# Editing a minibinder against a LysR family regulator

The target was a DNA-binding transcriptional regulator of the LysR family from Actinomycetes, possibly just one domain of it. Its binding site consisted of several largely hydrophobic strands, bordered by helices and loops.

Target sequence: MIGELAEHHPGVSIEVLEHEPEEALRLLAADEVALALTYDYNLAPHAVGTAVETRPLWSTPWGLGVRSEEAKALGGKDGAADAATIFTAFGKHHWIGNSRNIADETVLRIIASIAGFEPDMRHQSDSLDLVEELILARLGVGLLPMDRPACSVITILPLHHPDLRLRAYARTRSGHSGWPALALVLERLGRKA

Starting binder, 63 residues: MKIYYNRLSEDVTEVIIEFDDGAVLTLEFYDDYALFSAEGPLYGGAYVIKVDYENKDYEFVLR

Backbone model:
Amino acid sequence: MIGELAEHHPGVSIEVLEHEPEEALRLLAADEVALALTYDYNLAPHAVGTAVETRPLWSTPWGLGVRSEEAKALGGKDGAADAATIFTAFGKHHWIGNSRNIADETVLRIIASIAGFEPDMRHQSDSLDLVEELILARLGVGLLPMDRPACSVITILPLHHPDLRLRAYARTRSGHSGWPALALVLERLGRKA
Amino acid sequence: MKIYYNRLSEDVTEVIIEFDDGAVLTLEFYDDYALFSAEGPLYGGAYVIKVDYENKDYEFVLR
């Protein structure tokens, strides 16, 4: 994908690859890449070694995506309900995993365990679009970000106690913090080294 | 995914990366460091960025 655009500047060449967070960390530590945008969930944090510097960027609440007709059947109590109560209401449904990594499945199993059941993980998806298609087809329920544009037939139920948040990070290799030019940059940004 | 290159001055090159999921990464390249900023969303991909700028190592600083 990179390098095919006529807008490629001669002095800078960028290559972007999509990887699992663990592979991204390994590539950073091996000095094969310069920068990574990665994530974890608050309920399934990634441990990182000392070779990687991590800077938090933002976090996004996630909730349980269900058909809107089923959300209405909860009687409007879903906004105040804790995560276990929401999960229990859908305990007999099939559950949709989302991601080629296991972080989504780990979160589902954690909250379902708090609610007292083992989720029937019938479907797996590599994209949020497919998760939504499976929900629309009445094939299950699954996690979706609360900031996703809703369609009229899918409702994303908030989760509380515990909350579920996806946390985004910028990650770089640990290293060159003693450079004199870095001190000047930090001063221009209003920060001290 | 779309990548934009802008010359901000004789000495500064900006690169903007718009990911398909809506995340945006902005890089500003100076002589021996780069400033960057990022904004979401980020929905389930981790992205790694390999940079070759005149065969230099760069210090990356969050804006």

The binder's fifth strand ran between two target strands, forming backbone hydrogen bonds with both. All structures and outcomes here are a model's predictions, unverified by experiment. Each mutant was built from the best design so far, the current lead, and compared with it.

## Tyr5 to Ala and Phe60 to Ala

These edits were predicted to make the binder less sticky. Tyr5, in the first strand, had rested against target His8, His9, Val12 and Ile14, whereas alanine reached only target Glu4. In the sixth strand, Ala60 lost the contact with target Ala34. Removing two rings probably left hydrophobic surface uncovered.

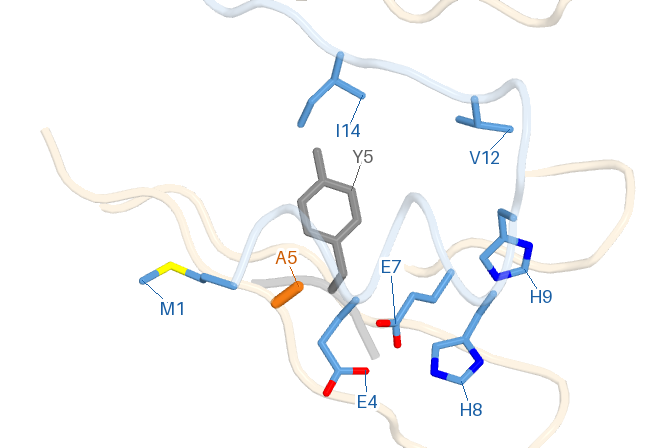
Binder Tyr5 to Ala near target Glu4, His9, Val12 and Ile14, with the old side chain gray, the new one orange and the target blue. The close-ups each come from a single predicted structure, whose polar contacts are dashed; a bond that most other predictions lack is treated as absent in the text.

## Val48 to Ala and Asp57 to Glu

Predicted binding improved, and this mutant became the current lead. In the fifth strand, Ala48 kept the backbone hydrogen bond to target Leu17 and still touched target Ala24 and Val33, while giving up valine's packing against Leu17, His19 and Leu27. A smaller side chain may have let the strands settle together. Loop position 57 had no lasting target contact either way, though its edit may have contributed.

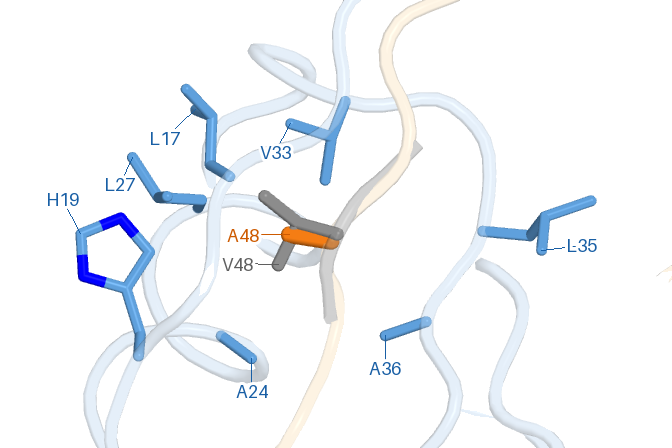
Binder Val48 to Ala among target Leu17, His19, Ala24, Leu27 and Val33.

## Tyr43 to Met and Glu54 to Tyr

These two loop edits amounted to a predicted setback. Tyr43 had lain against target Leu128 and Pro145 and hydrogen-bonded to Asp147. Methionine, with neither ring nor hydroxyl, only grazed target Tyr39. Tyr54 gained a backbone hydrogen bond to target Gly11 and contact with Val12, apparently too little to compensate.

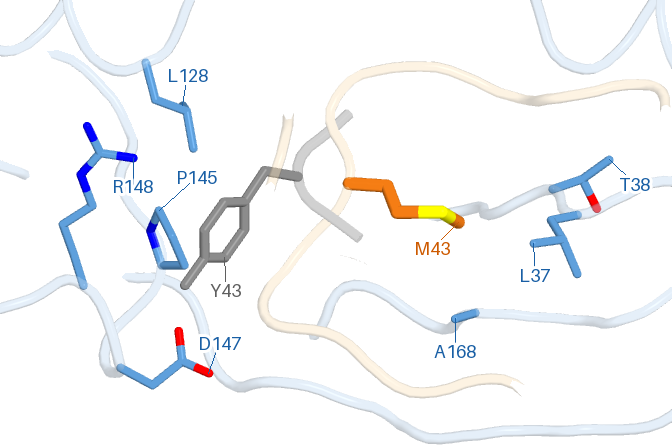
Binder Tyr43 to Met near target Leu128, Pro145 and Asp147.

## Phe19 to Tyr and Leu25 to Thr

The computed effect on binding was strongly negative, and the mutant could not be placed reliably on the target. Phe19, in the second strand, had covered target Val16 and Leu37, while Leu25, in the third, had met target Leu35. Both edits brought hydroxyls to a greasy surface, a plausible but uncertain explanation.

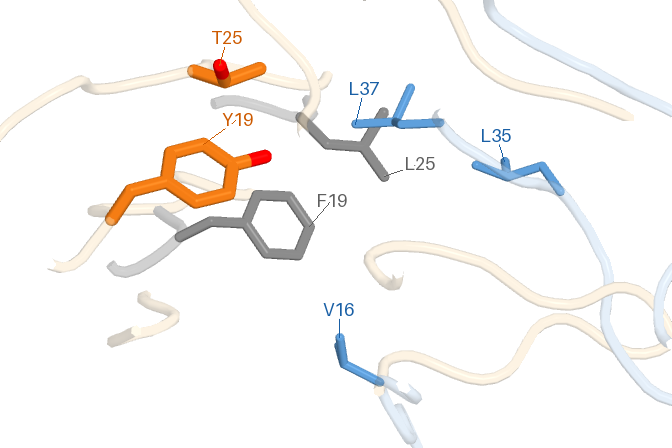
Binder Phe19 to Tyr and Leu25 to Thr, overlaid on the earlier design's pose, with target Val16, Leu35 and Leu37.

## Tyr33 to Phe and Ala48 to Gln

This pair fell far below the current lead in predicted binding, again without a trustworthy pose. Tyr33, in the fourth strand, had contacted target Trp179 and Val185, and phenylalanine retained its ring. The more drastic edit was glutamine, which may have been too long for the space beside target Ala24 and Val33.

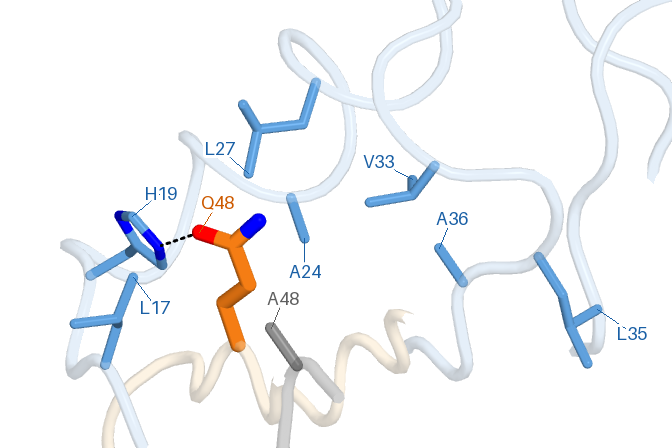
Binder Ala48 to Gln near target Leu17, Ala24 and Val33.

## Ala38 to Leu and Ala48 to Val

These edits left the modelled binder much less sticky. Leu38, in the fourth strand, touched target Leu57 in place of Leu37, and Val48 regained packing against target Leu17. Elsewhere, contacts shifted, with binder Leu25 losing target Leu35. The added bulk may have disturbed the fit.

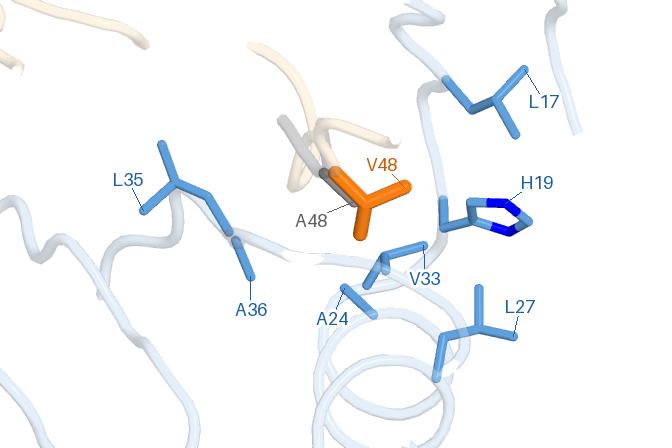
Binder Ala48 to Val beside target Leu17, Ala24 and Val33.

## Phe36 to Tyr and Tyr53 to Lys

Predicted binding remained comparable, and the current lead stayed. Tyr36, in the fourth strand, kept target Leu35 and Ala170 but lost Thr172. Lys53, in the fifth, kept target Val12 but lost Gly11. A retained ring and lysine's long hydrocarbon stem probably preserved enough packing.

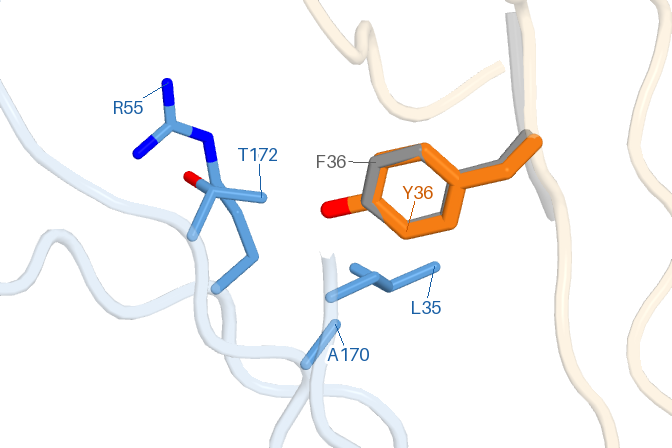
Binder Phe36 to Tyr with target Leu35, Ala170 and Thr172.

## Tyr33 to Lys and Glu59 to Lys

The predicted verdict was a setback. Lys33 only brushed target Trp179 and lost Val185. In the sixth strand, Lys59 exchanged glutamate's packing on target Trp179 for a faint touch of His176. Flexible, positive side chains seemed a poor match for this patch, despite a new backbone hydrogen bond between binder Phe60 and target His176.

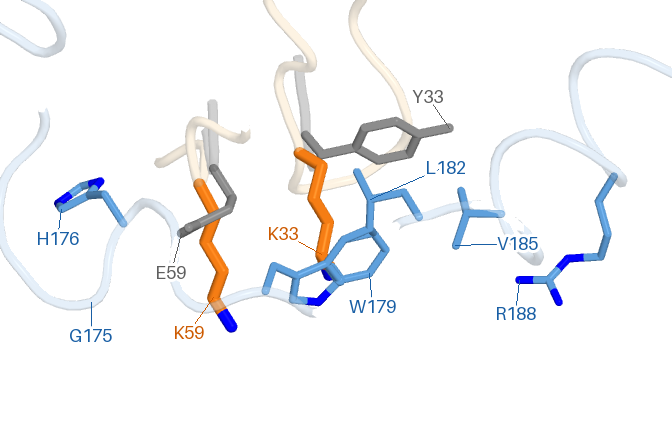
Binder Glu59 to Lys and Tyr33 to Lys near target His176, Trp179 and Val185.

## Leu35 to Gln and Leu62 to Arg

The expected effect on binding was negative. Polar Gln35, in the fourth strand, lost the contact with target Leu189. Arg62, in the sixth, stayed against target Arg55 and hydrogen-bonded to the backbone of Pro56, but let go of Leu57. Giving up two leucine-to-leucine contacts probably cost more than that bond returned.

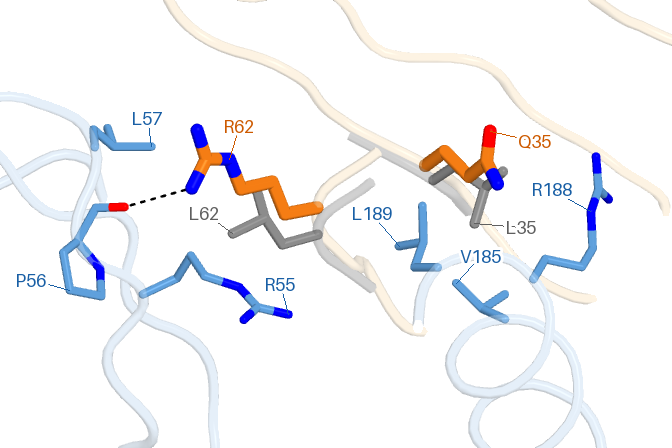
Binder Leu62 to Arg and Leu35 to Gln near target Arg55, Pro56, Leu57 and Leu189.

## Leu42 to Pro and Lys50 to Arg

This mutant underperformed the current lead in predicted binding. In the fifth strand, Arg50 kept its backbone bond to target Glu15, adding a salt bridge to it and a hydrogen bond to the backbone of Glu32. However, loop residue Leu42 had rested on target Thr38 and Tyr39, and proline merely skimmed Trp58. Lost packing or a stiffened loop may have outweighed the polar gains.

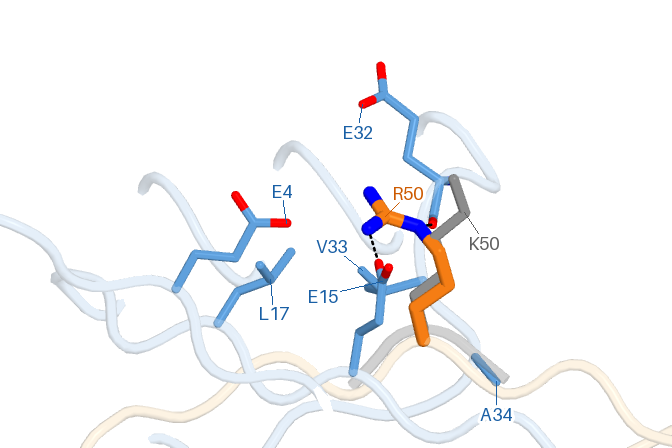
Binder Lys50 to Arg beside target Glu15 and Glu32.

## Tyr5 to His and Phe19 to Ile

The binder was predicted to become less sticky with these edits. Tyr5 had contacted target Leu5, Ala6, His9 and Val12, but histidine made only glancing contact with Val12 and Ile14. Ile19 lost target Val16 and scarcely reached Leu37. Both replacements were probably too small to span their patches.

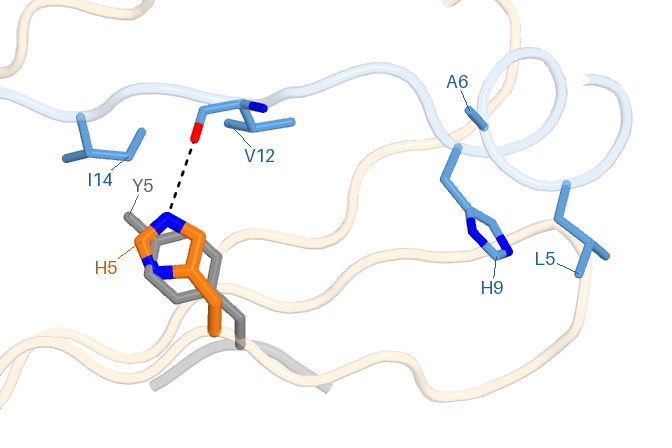
Binder Tyr5 to His near target Leu5, Ala6, His9, Val12 and Ile14.

## Ala48 to Glu and Val51 to Ile

Modelled binding deteriorated sharply. Glu48 added hydrogen bonds to target His19 and the backbone of Ala24, but put a charge in a confined, largely nonpolar spot. Along the same strand, Ile51 kept target Ala34 and lost Ile14, while binder Tyr47 lost target Val16. Crowding or the cost of shedding water from glutamate could have been responsible.

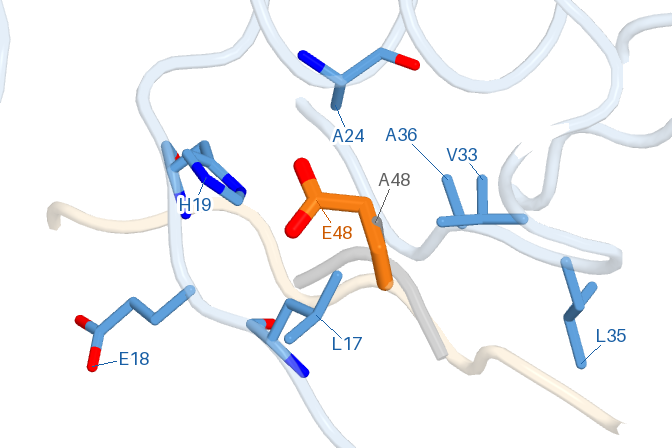
Binder Ala48 to Glu among target His19, Ala24 and Val33.

## Leu25 to Phe and Ala48 to Val

Together, these edits were a large predicted setback. Phe25 left target Leu35 for Leu37 and Trp58. Val48 recovered all its original contacts, but binder Ala38 lost target Leu37 and binder Leu42 lost target Thr38. Every enlargement of Ala48 had now fared badly, suggesting limited room, though each came with another edit.

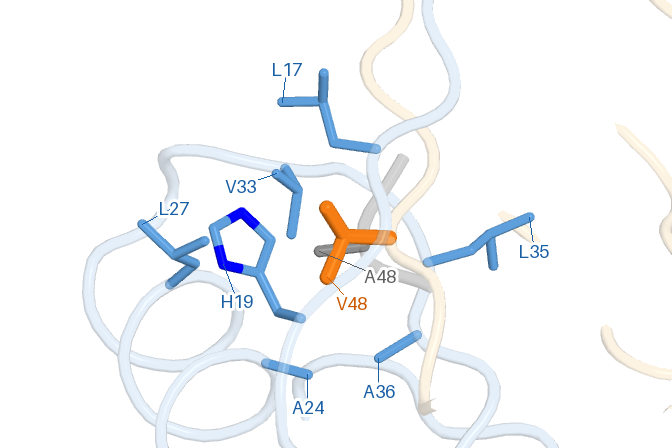
Binder Ala48 to Val with target Leu17, His19, Ala24, Leu27 and Val33.

## Phe19 to Tyr and Glu59 to Lys

The predicted effect on binding was heavily negative. Tyr19 still met target Val16 and Leu37, but Lys59 had no stable target contact. The binder shifted, losing contacts with target Ile14 and Thr38. Both edits had appeared in earlier weaker mutants, so the added hydroxyl, the reversed charge or both could have mattered.

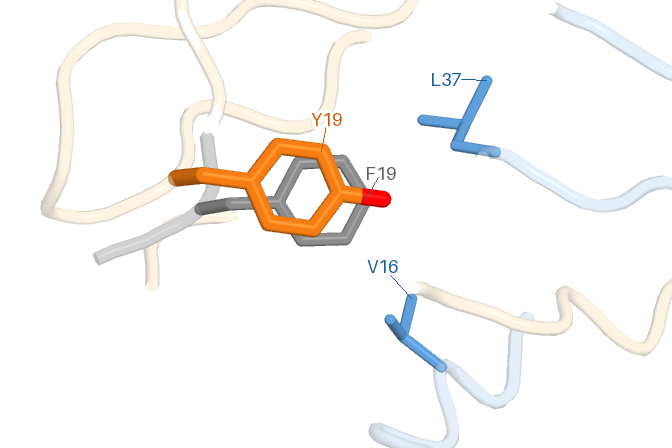
Binder Phe19 to Tyr against target Val16 and Leu37.

## Gly40 to Ile and Leu62 to Phe

This pair trailed the current lead in computed binding. Phe62 kept leucine's contacts with target Arg55 and Leu57, and Ile40 pressed against target Trp58, which glycine had hardly reached. Nearby, binder Ala38 lost target Leu37 and binder Leu42 lost target Thr38 and Tyr39. Replacing a flexible glycine may have reshaped the loop.

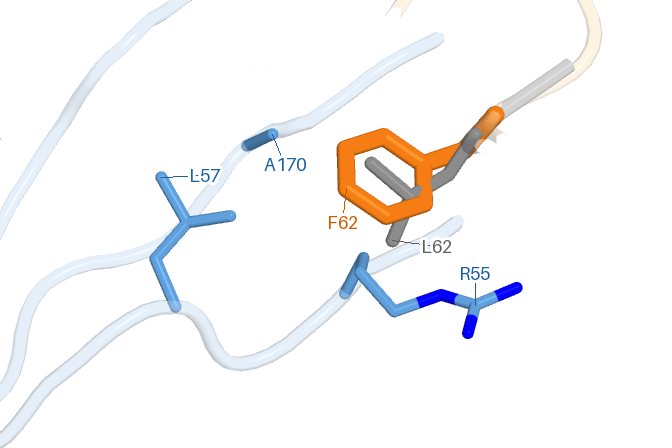
Binder Leu62 to Phe near target Arg55, Leu57 and Ala170.

## Ser37 to Glu and Tyr58 to Leu

These edits were predicted to make the binder stickier, and both were carried into the new current lead. Neither position 37, in the fourth strand, nor position 58, in a loop, held a steady target contact before or after. Binder Glu54 settled more firmly against target Gly11, but the contacts did not really explain the gain.

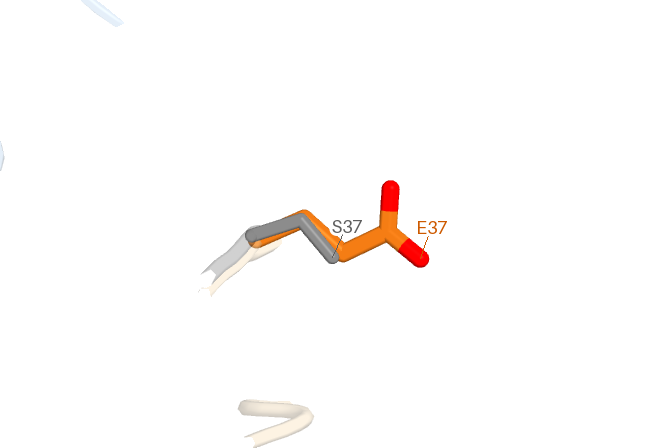
Binder Ser37 to Glu, with no target residue close enough to draw.

## Phe19 to Ile and Phe60 to Lys

Predicted binding deteriorated greatly. Ile19 again lost target Val16 and only skimmed Leu37. Phe60 had lain against target Ala34 and Leu35, whereas lysine found no lasting partner. The binder moved on the target, plausibly because two hydrophobic anchors had gone at once.

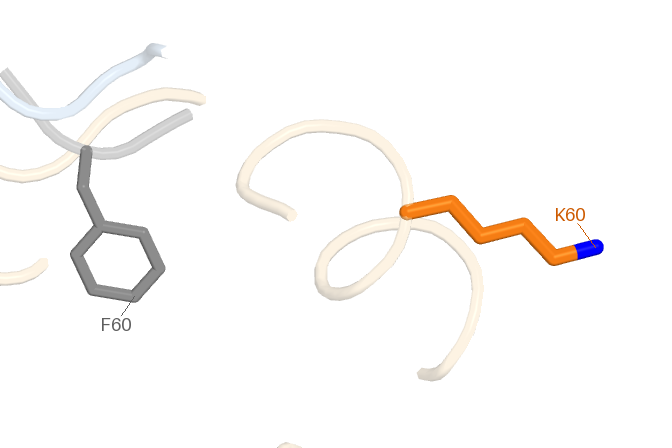
Binder Phe60 to Lys, with the old binder overlaid on the new pose and no target residue close enough to draw.

## The best design and what this target wants

The best design carried Val48 to Ala, Asp57 to Glu, Ser37 to Glu and Tyr58 to Leu. Its predicted binding was far better than the starting binder's, with a confidently modelled interface.

Final sequence: MKIYYNRLSEDVTEVIIEFDDGAVLTLEFYDDYALFEAEGPLYGGAYAIKVDYENKELEFVLR

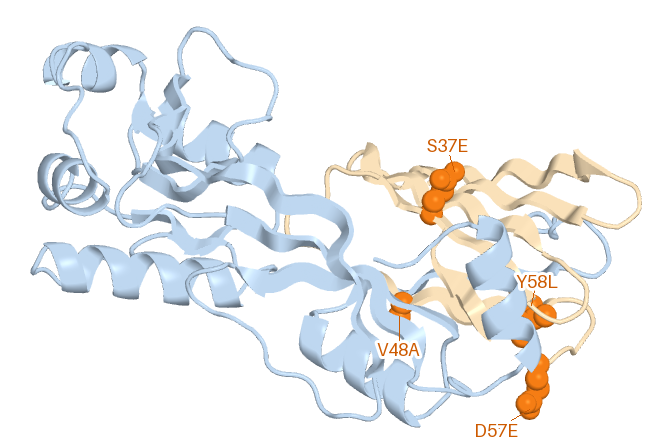
The final complex, with the target pale blue, the binder pale orange and the side chains that differ from the start as orange spheres.

Because the edits came in pairs, preferences at single positions remained inferences. The predictions favored a binder strand, roughly Ala46 to Asp52, bonded through its backbone to target strands on both sides, with a small alanine at position 48 facing target Ala24 and Val33.

Around that strand, they favored aromatic binder residues: Tyr5 by target His9 and Val12, Phe19 over target Val16 and Leu37, Phe60 on target Ala34 and Leu35, Tyr33 by target Trp179, and Tyr43 bonding to target Asp147. They also favored keeping the binder's leucines at 25, 35, 42 and 62 for hydrophobic packing, and its Glu59 beside target His176 and Trp179. Binder Tyr36 and Lys53 were tolerated together.

The predictions argued against shrinking the binder's aromatic anchors or making its hydrophobic contacts polar, against extra bulk at positions 38, 40 and 48, and against proline at 42. New hydrogen bonds or a salt bridge did not rescue mutants that gave up packing elsewhere.